The target was YafO, an mRNA interferase from Gammaproteobacteria; enzymes of this kind are toxins that cut messenger RNA. The sequence used here may be one domain of the protein: MGVSVTVHKDVEFHEVAIVYAKLLEHWKRTALLPSVFGRDGQWEHNSRTLDSNIYKLHIRMPDEIPWEKYKPQIDRYSDNYLVYVQHWMDSKSFQVISIMSPKAHELAKTSFLTELERRAEEFHSI

The binder was a nanobody, a single antibody domain that reaches its target mainly through three loops, CDR1, CDR2 and CDR3. The starting design was: DVQLQESGGGLVQAGGSLRLSCAASGSSLGILLGGWWRQAPGKEREFVARITKGGVTKLADSVKGRFTISIDSAENTLALQMNRLKPEDTAVYYCFAIIHDEYWGQGTQVTVSS

Here is the predicted structure of the unmutated complex.
Amino acid sequence: MGVSVTVHKDVEFHEVAIVYAKLLEHWKRTALLPSVFGRDGQWEHNSRTLDSNIYKLHIRMPDEIPWEKYKPQIDRYSDNYLVYVQHWMDSKSFQVISIMSPKAHELAKTSFLTELERRAEEFHSI
Amino acid sequence: DVQLQESGGGLVQAGGSLRLSCAASGSSLGILLGGWWRQAPGKEREFVARITKGGVTKLADSVKGRFTISIDSAENTLALQMNRLKPEDTAVYYCFAIIHDEYWGQGTQVTVSS
């Protein structure tokens, strides 16, 4: 599979984002879920982020204890998100646009989602 | 399969130093990020330090200025230099590494006597 994952220039926790982009690439290529990756979803009631193809992945940061390998992905909740985008024209092209940590749920209630949309649209314009 | 082999633990007097080492084997892929956690008897595990392949570090406040973490990408090893050790540093130290997933070492005992 020709999966490619890049990192947006404005991403928070840049060095961690680079590492987790490699994990995301491996996961998308192999379907083998890393222990630090959890529930994957979207903001279903926010049409702008849906239209921008933005995903929020619950993560454990490297200084947190990862989930047990047998815990189902859908049950792995955290208050840190790895936010990534799938390219609208190339379904195998992705970009990590943010790491929201800590208190990702609270940050998602702010205008920060508009910033995520801006970053996503930059990726889509490539 | 990936294995992390730890070494360097032991008994040391307060004020002394130890160097922990963690070597990854069983994969052609290198360590992207790694570090140590520790657990004292009767306490929850505590983050100690981490480093990325690119050399960016984070240390717990309790060890800043005393501990130094390093990575040798050519040898696929991590090292934790522990200086000015205190009795409260007594714990089992577990290395961890992110390669294509997160792996953990078996733990090594560090005992700091007063």
């Amino acid at each position: 599979m020709g999966v490619s994952v890049t990192v947006h220039k404005d991403v928070e926790f840049h060095e961690v984002a680079i590492v987790y982009a490699k994990l995301l690439e491996h996961w998308k290529r192999t379907a083998l879920l890393p222990s630090v990756f959890g529930r994957d979803g979207q903001w279903e009631h926010n049409s702008r982020t849906l239209d921008s193809n933005i995903y929020k992945l619950h993560i454990r940061m490297p200084d947190e204890i990862p989930w047990e390998k047998y815990k189902p992905q859908i049950d792995r909740y955290s208050d840190n998100y790895l936010v990534y985008v799938q390219h609208w024209m190339d379904s195998k092209s992705f970009q990590v646009i943010s790491i929201m940590s800590p208190k990702a749920h609270e940050l998602a209630k702010t205008s920060f989602l508009t910033e995520l949309e801006r970053r996503a649209e930059e990726f889509h314009s490539i | 399969d990936v294995q992390l082999q730890e070494s360097g633990g032991g008994l040391v007097q307060a004020g002394g130093s130890l160097r922990l080492s963690c070597a990854a084997s069983g994969s052609s892929l290198g360590i992207l990020l790694g570090g140590w956690w520790r657990q004292a008897p009767g306490k929850e595990r505590e983050f100690v330090a981490r480093i990325t392949k690119g050399g960016v570090t984070k240390l717990a406040d309790s060890v800043k200025g005393r501990f130094t973490i390093s990575i040798d990408s050519a040898e696929n090893t991590l090292a934790l230099q522990m200086n000015r050790l205190k009795p409260e540093d007594t714990a089992v130290y577990y290395c961890f590494a992110i390669i294509h997933d997160e792996y953990w070492g078996q733990g090594t005992q560090v005992t700091v006597s007063s």

Everything below, structures and outcomes alike, came out of a prediction model, and no experiment has checked any of it. Residues are numbered sequentially along each chain as shown.

In the starting model, the nanobody sat across a helix and two loops of the target. CDR1 placed L32 against the target's V19 and K22, and L33 against V19 and P62. In CDR2, T52 and V56 rested on E15, R50 lay on P62, and K58 formed a salt bridge with D63. In CDR3, I98 met L23, H100 met H26, E102 and the neighboring framework residue W104 met P66, and D101 sat against P34 while hydrogen-bonding to S35, both its backbone and its side chain. Two more framework residues, W37 and F47, covered the loop around D63, E64 and I65. Each trial changed one residue of the best design so far, and a mutation was kept only if the prediction improved.

The first trial was L33V, in CDR1. L33 had filled the space between the target's V19 and P62, linking the helix to a loop. Logged L33V: predicted affinity for the target worsened by a wide margin. The model no longer placed the interface with enough certainty to read the new contacts. Valine is also greasy but shorter, so it may have filled this space less well.

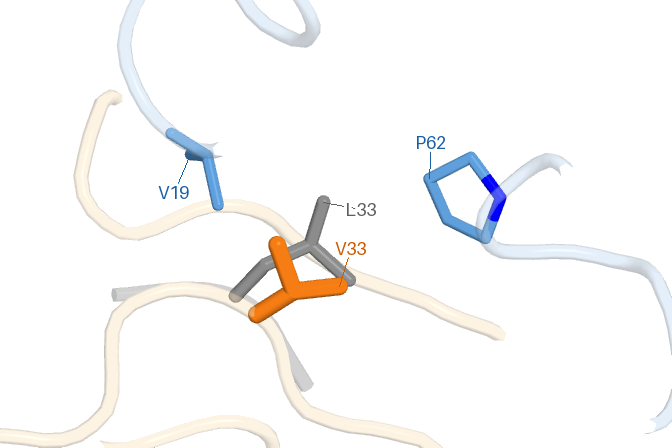
Close-up of L33V, with the old side chain in gray, the new one in orange, and the target's V19 and P62 in blue. Here and below, any dashes link polar atoms that lie close in one sampled model; the description keeps to bonds found in a majority of the models.

The next trial made a similar trim in CDR3, I98V. I98 had rested against the target's L23, on the helix. Note re I98V: it was predicted to weaken affinity for the target, by a plain margin. V98 still touched L23, so the type of contact survived. The likely loss was a little greasy surface, since valine is one carbon smaller than isoleucine.

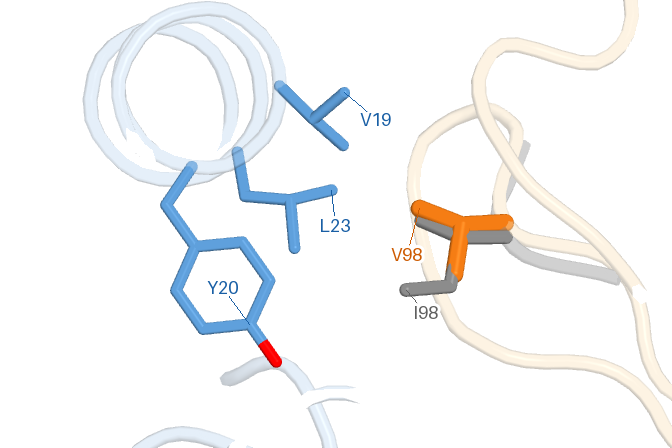
Close-up of I98V with the target's V19, Y20 and L23.

The next trial went the other way in size, with V56I in CDR2. V56 had lain against the target's E15, near the edge of the interface. The verdict on V56I was unchanged binding, as predicted. I56 touched E15 just as valine had. The extra carbon probably found little to gain beside a charged residue.

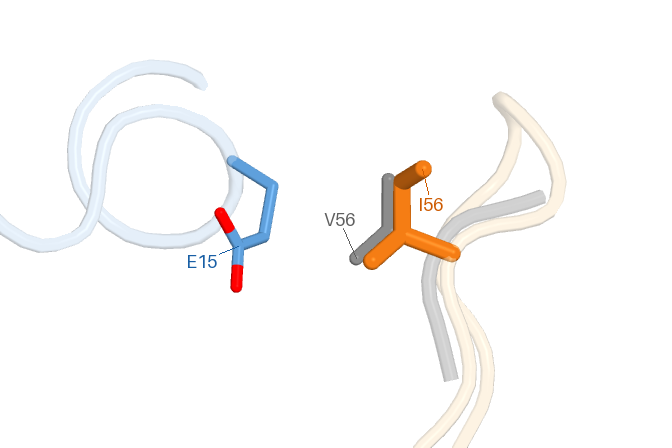
Close-up of V56I with the target's E15.

K58L, also in CDR2, removed a charge. K58 had formed a salt bridge with the target's D63. Logged K58L: predicted affinity for the target was maintained. L58 still lay against D63, and the binder's own R50 now formed a salt bridge with that same aspartate. One positive charge may have stood in for the other, which would explain the even result.

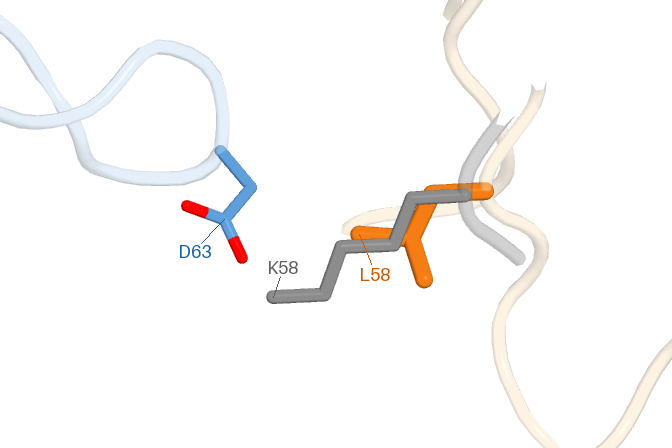
Close-up of K58L with the target's D63.

Attention then moved to CDR1 and L32K. L32 had rested on the target's V19 and K22, one greasy residue and one positively charged. Note re L32K: it was predicted to weaken affinity for the target. K32 touched the same two residues, but it brought a positive charge close to K22, and repulsion between like charges is a reasonable suspect.

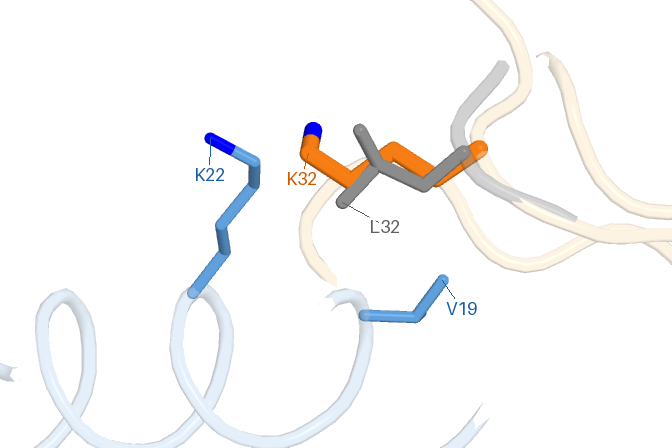
Close-up of L32K with the target's V19 and K22.

The opposite charge was tried at the same position, L32E, again replacing the leucine that lay on the target's V19 and K22. The verdict on L32E was unchanged binding, according to the prediction. E32 kept both contacts and added a salt bridge with K22. That attraction may have paid for the greasy surface lost with leucine, without leaving a surplus.

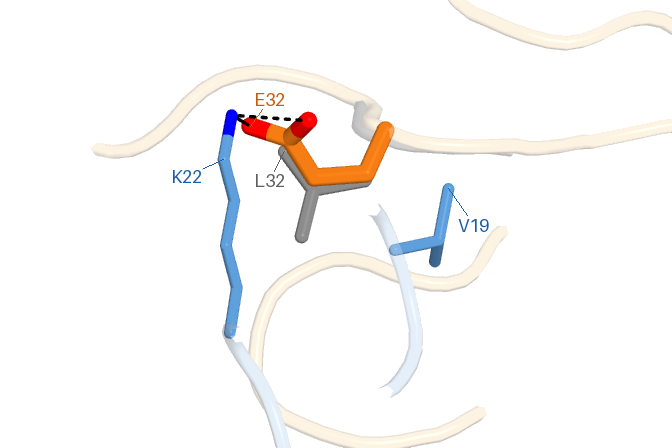
Close-up of L32E with the target's V19 and K22.

L32F kept the position greasy but made it aromatic and larger. The leucine it replaced had the same two partners, the target's V19 and K22. Logged L32F: predicted affinity for the target worsened severely. F32 still touched both residues, so the contacts do not explain the drop. Phenylalanine's greater bulk may have fitted poorly here, though the model shows no direct sign of it.

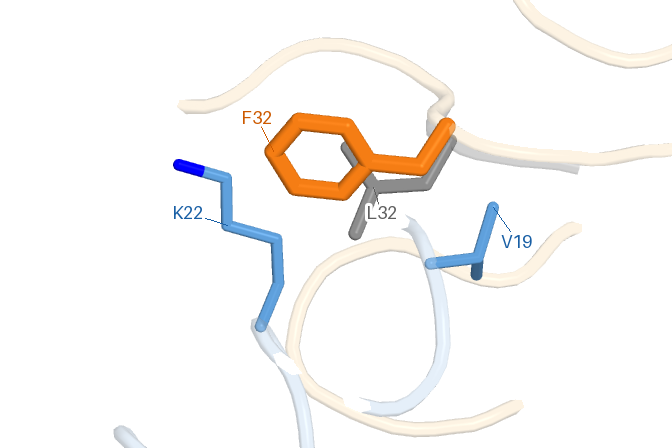
Close-up of L32F with the target's V19 and K22.

L32W went larger still, once more in place of the leucine on the target's V19 and K22. Note re L32W: it was predicted to weaken affinity for the target, again by a wide margin. W32 reached I18 as well as V19 and K22, yet CDR3 rearranged: D101 lost its hydrogen bonds to the target's S35, while E102 picked up one to the S35 backbone and touched P34 and S35. The large ring system may have disturbed the fit beyond its own position.

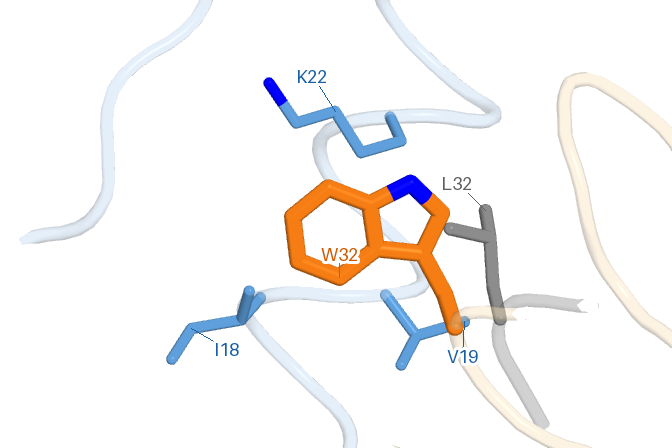
Close-up of L32W with the target's I18, V19 and K22.

In CDR2, the next trial was T52K. T52 had rested on the target's E15, a negatively charged residue, so a lysine might look like a natural partner. The verdict on T52K was reduced binding, a large predicted loss. The model gave no dependable placement for the complex, so there were no contacts to interpret. Lysine is much longer than threonine, and the space may not have suited it.

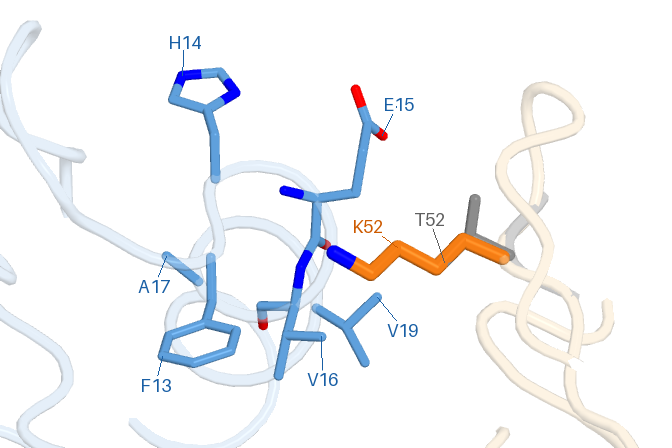
Close-up of T52K, the variant laid onto the earlier design's pose, with the target's F13, H14, E15, V16, A17 and V19.

E102D, in CDR3, shortened an acidic side chain by one carbon. E102 had lain against the target's P66. Logged E102D: predicted affinity for the target was maintained. The contacts, however, changed a good deal. D102 hydrogen-bonded to S35 and to the backbone of S35 and V36, and formed a salt bridge with K69. Meanwhile D101 lost its own hydrogen bonds to S35, and the binder's F96 moved onto P66. The new polar contacts probably replaced old ones more than they added to them.

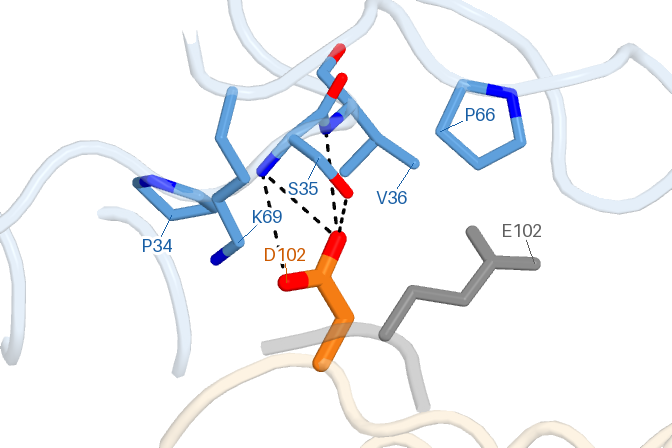
Close-up of E102D with the target's P34, S35, V36, P66 and K69.

R50L, in CDR2, exchanged a long charged side chain for a greasy one. R50 had lain against the target's P62. Note re R50L: it was predicted to improve affinity for the target, by a plain margin. L50 touched P62 and also D63. Nearby, T52 gained a hydrogen bond to E15, while D101 kept its bond to the S35 backbone but lost the one to the S35 side chain. A greasy side chain is a natural match for proline, which may be the main reason. R50L was carried forward.

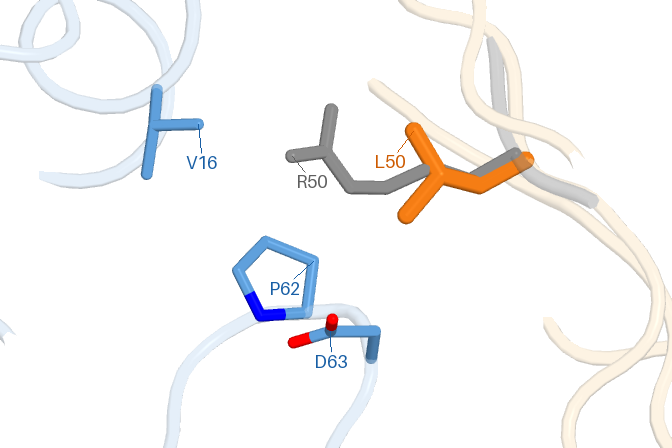
Close-up of R50L with the target's V16, P62 and D63.

With L50 in place, H100T changed the tip of CDR3. H100 had rested on the target's H26. The verdict on H100T was improved binding, a plain predicted gain. T100 still touched H26, and D101 regained its hydrogen bond to the S35 side chain. Threonine is smaller than histidine and may have let the loop settle more easily, but the contacts only hint at this. The best design so far now held R50L+H100T.

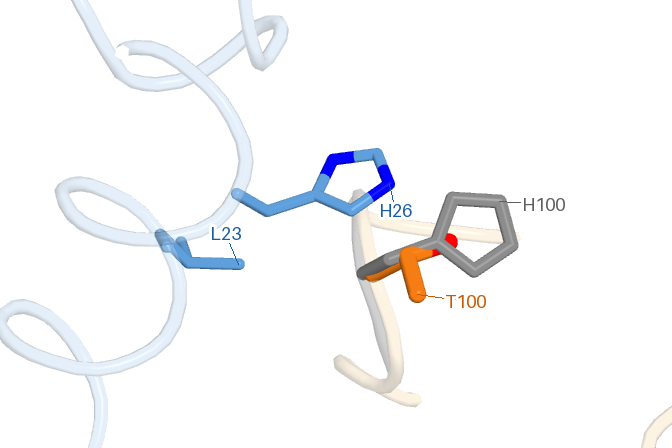
Close-up of H100T with the target's L23 and H26.

I98 came up again, this time as I98N. In the best design so far, I98 lay against both V19 and L23 of the target. Logged I98N: predicted affinity for the target worsened severely. N98 kept only faint contact with those two residues. A polar side chain facing greasy neighbors, with no hydrogen bond to them in the model, is a likely reason.

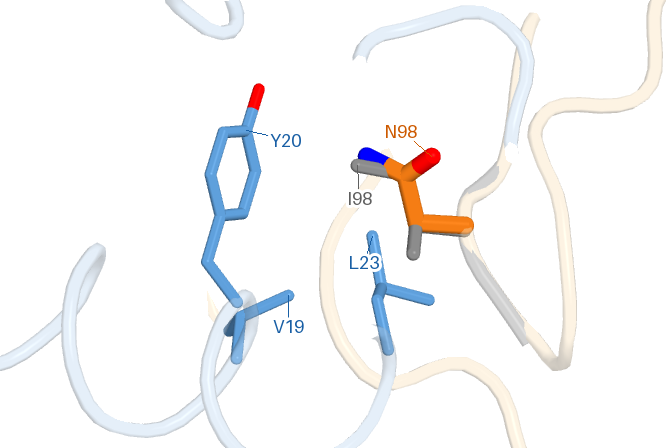
Close-up of I98N with the target's V19, Y20 and L23.

E102Y returned to the CDR3 position where aspartate had been tried. E102 had touched only the target's P66. Note re E102Y: it was predicted to improve affinity for the target, by a plain margin. Y102 lay against V36, P62 and P66, and hydrogen-bonded to the backbone of P62. An aromatic ring suits prolines, and tyrosine's hydroxyl can hydrogen-bond as well, so both features may have helped. E102Y joined R50L+H100T in the best design so far.

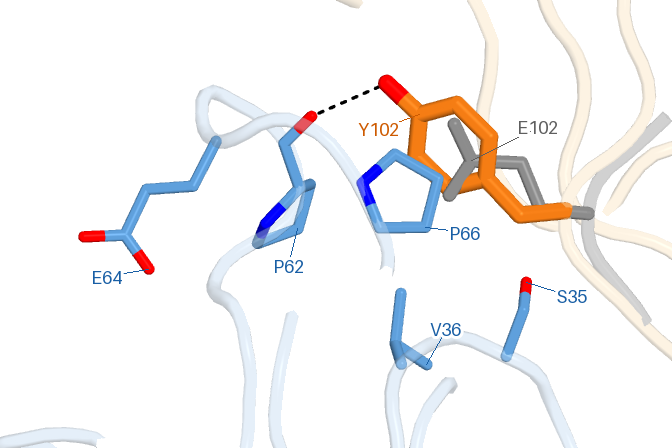
Close-up of E102Y with the target's S35, V36, P62, E64 and P66.

T52K was then repeated in this improved design. T52 now both touched the target's E15 and hydrogen-bonded to it. The verdict on T52K was reduced binding, with a large predicted loss. This time the contacts could be read: K52 formed a salt bridge with E15 and touched I18 and V19. On paper that looks like more, not less, so the contacts do not explain the loss. The cost of fitting a long, charged chain here remains a guess.

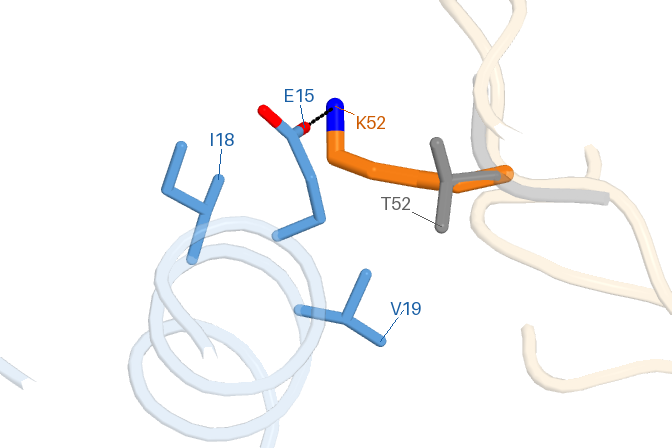
Close-up of T52K in the later design, with the target's E15, I18 and V19.

D101Y tested the aspartate next to Y102. D101 had rested on the target's P34 and hydrogen-bonded to S35, backbone and side chain. Logged D101Y: predicted affinity for the target worsened by a wide margin. Y101 touched the target's L32, L33 and P34 and hydrogen-bonded to the backbone of L33, but the bonds to S35 were gone. Y102 also lost its contacts with P62, while L50 touched D63. The larger side chain probably displaced interactions that had worked well together.

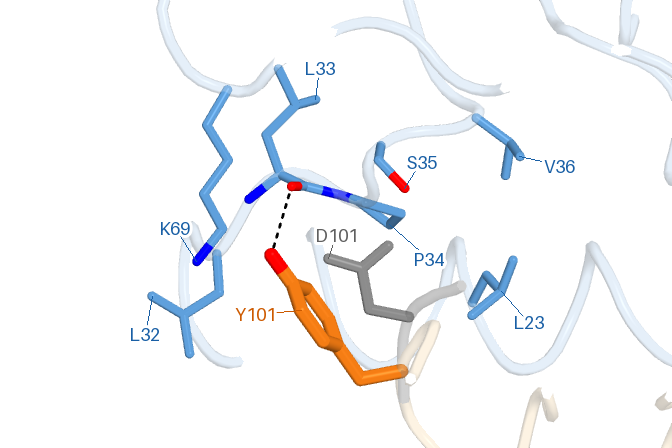
Close-up of D101Y with the target's L23, L32, L33, P34, S35, V36 and K69.

K58N revisited the CDR2 lysine that formed a salt bridge with the target's D63. Note re K58N: it was predicted to leave affinity for the target as it was. N58 made only slight contact with D63, and no other residue took over the salt bridge. The bridge may therefore have contributed little, perhaps because stripping water from two charged groups offsets much of their attraction.

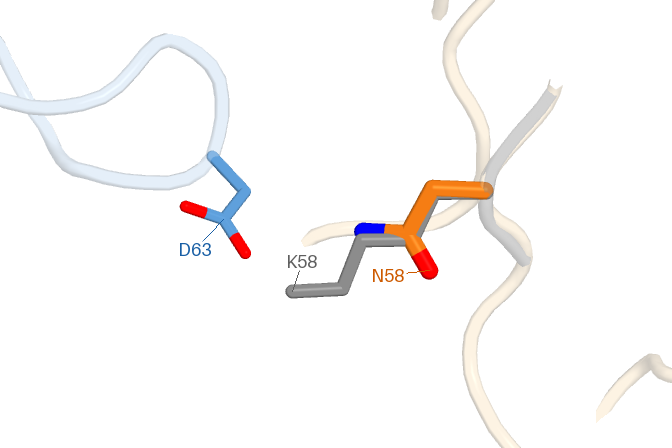
Close-up of K58N with the target's D63.

F96Y, in CDR3, added a hydroxyl to an aromatic ring. F96 had made only marginal contact with the target's P62. The verdict on F96Y was unchanged binding, as predicted. Y96 hydrogen-bonded to the P62 backbone, but Y102 lost its own bond there and its contact with P62, while L50 touched D63. One tyrosine seems to have taken over the other's role.

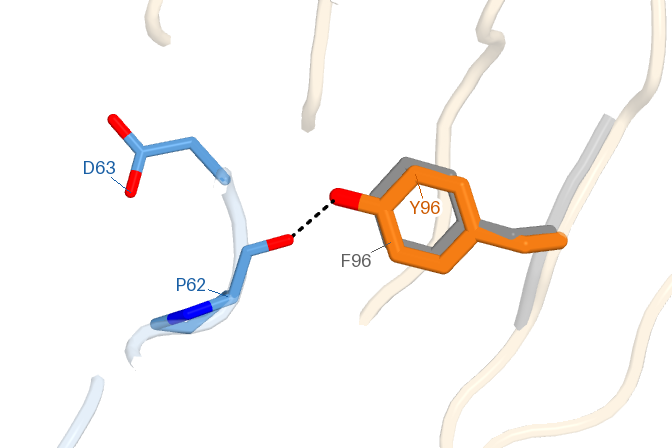
Close-up of F96Y with the target's P62 and D63.

G54S, in CDR2, gave a side chain to a glycine that had scarcely met the target's E15. Logged G54S: predicted affinity for the target was maintained. S54 hydrogen-bonded to E15, but T52 lost both its hydrogen bond and its contact there. Again a polar contact appears to have moved rather than been added.

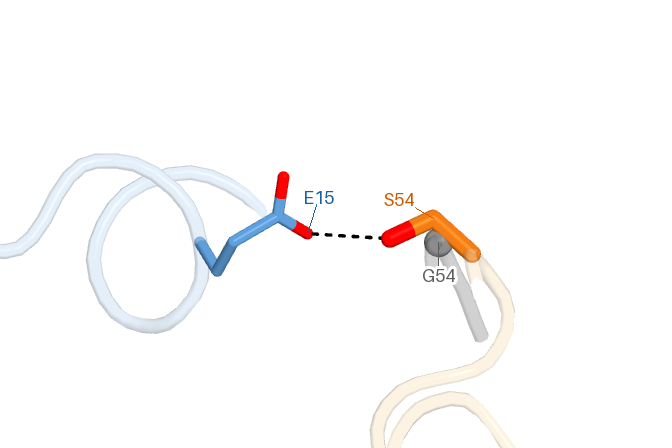
Close-up of G54S with the target's E15.

The overall best was the design carrying R50L+H100T+E102Y, predicted to bind far better than the starting design, with a confidently modelled interface: DVQLQESGGGLVQAGGSLRLSCAASGSSLGILLGGWWRQAPGKEREFVALITKGGVTKLADSVKGRFTISIDSAENTLALQMNRLKPEDTAVYYCFAIITDYYWGQGTQVTVSS

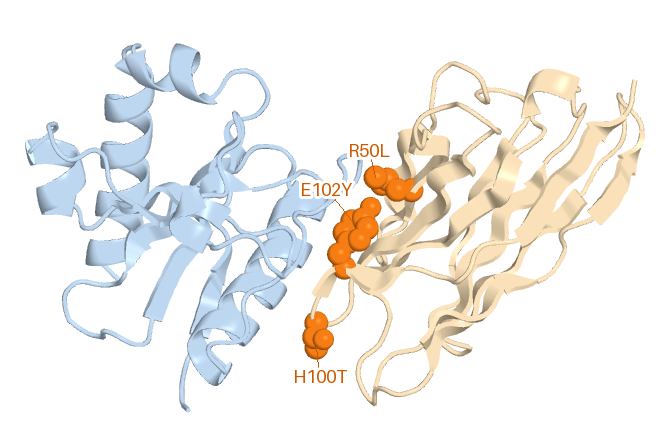
The whole final complex, with the target in pale blue, the binder in pale orange, and the side chains that differ from the start shown as orange spheres.

What, then, do the predictions favor against this target? At the helix, around V19 and L23, they favor greasy side chains of a well-matched size. I98 lost ground when trimmed to valine and much more when made polar, and L33 did not tolerate valine. Position 32 preferred leucine or glutamate: lysine beside K22 was worse, and the large aromatics were much worse.

Over the loop from P62 to P66, they favor greasy and aromatic surface, with leucine at 50 and tyrosine at 102. At the tip of CDR3, threonine at 100 did better than histidine against H26, for reasons the contacts leave open. D101, with its hydrogen bonds to S35, is best kept; tyrosine was the only replacement tried.

Near E15, a small threonine at 52 is favored, and lysine is to be avoided even though it can form a salt bridge there. Positions 54, 56, 58 and 96 were more forgiving, as every change tried at them came out even.

The broader lesson is to count what a mutation displaces as well as what it adds. Several variants gained a hydrogen bond or salt bridge and were still predicted to bind no better, often because a neighbor had given up a contact of its own.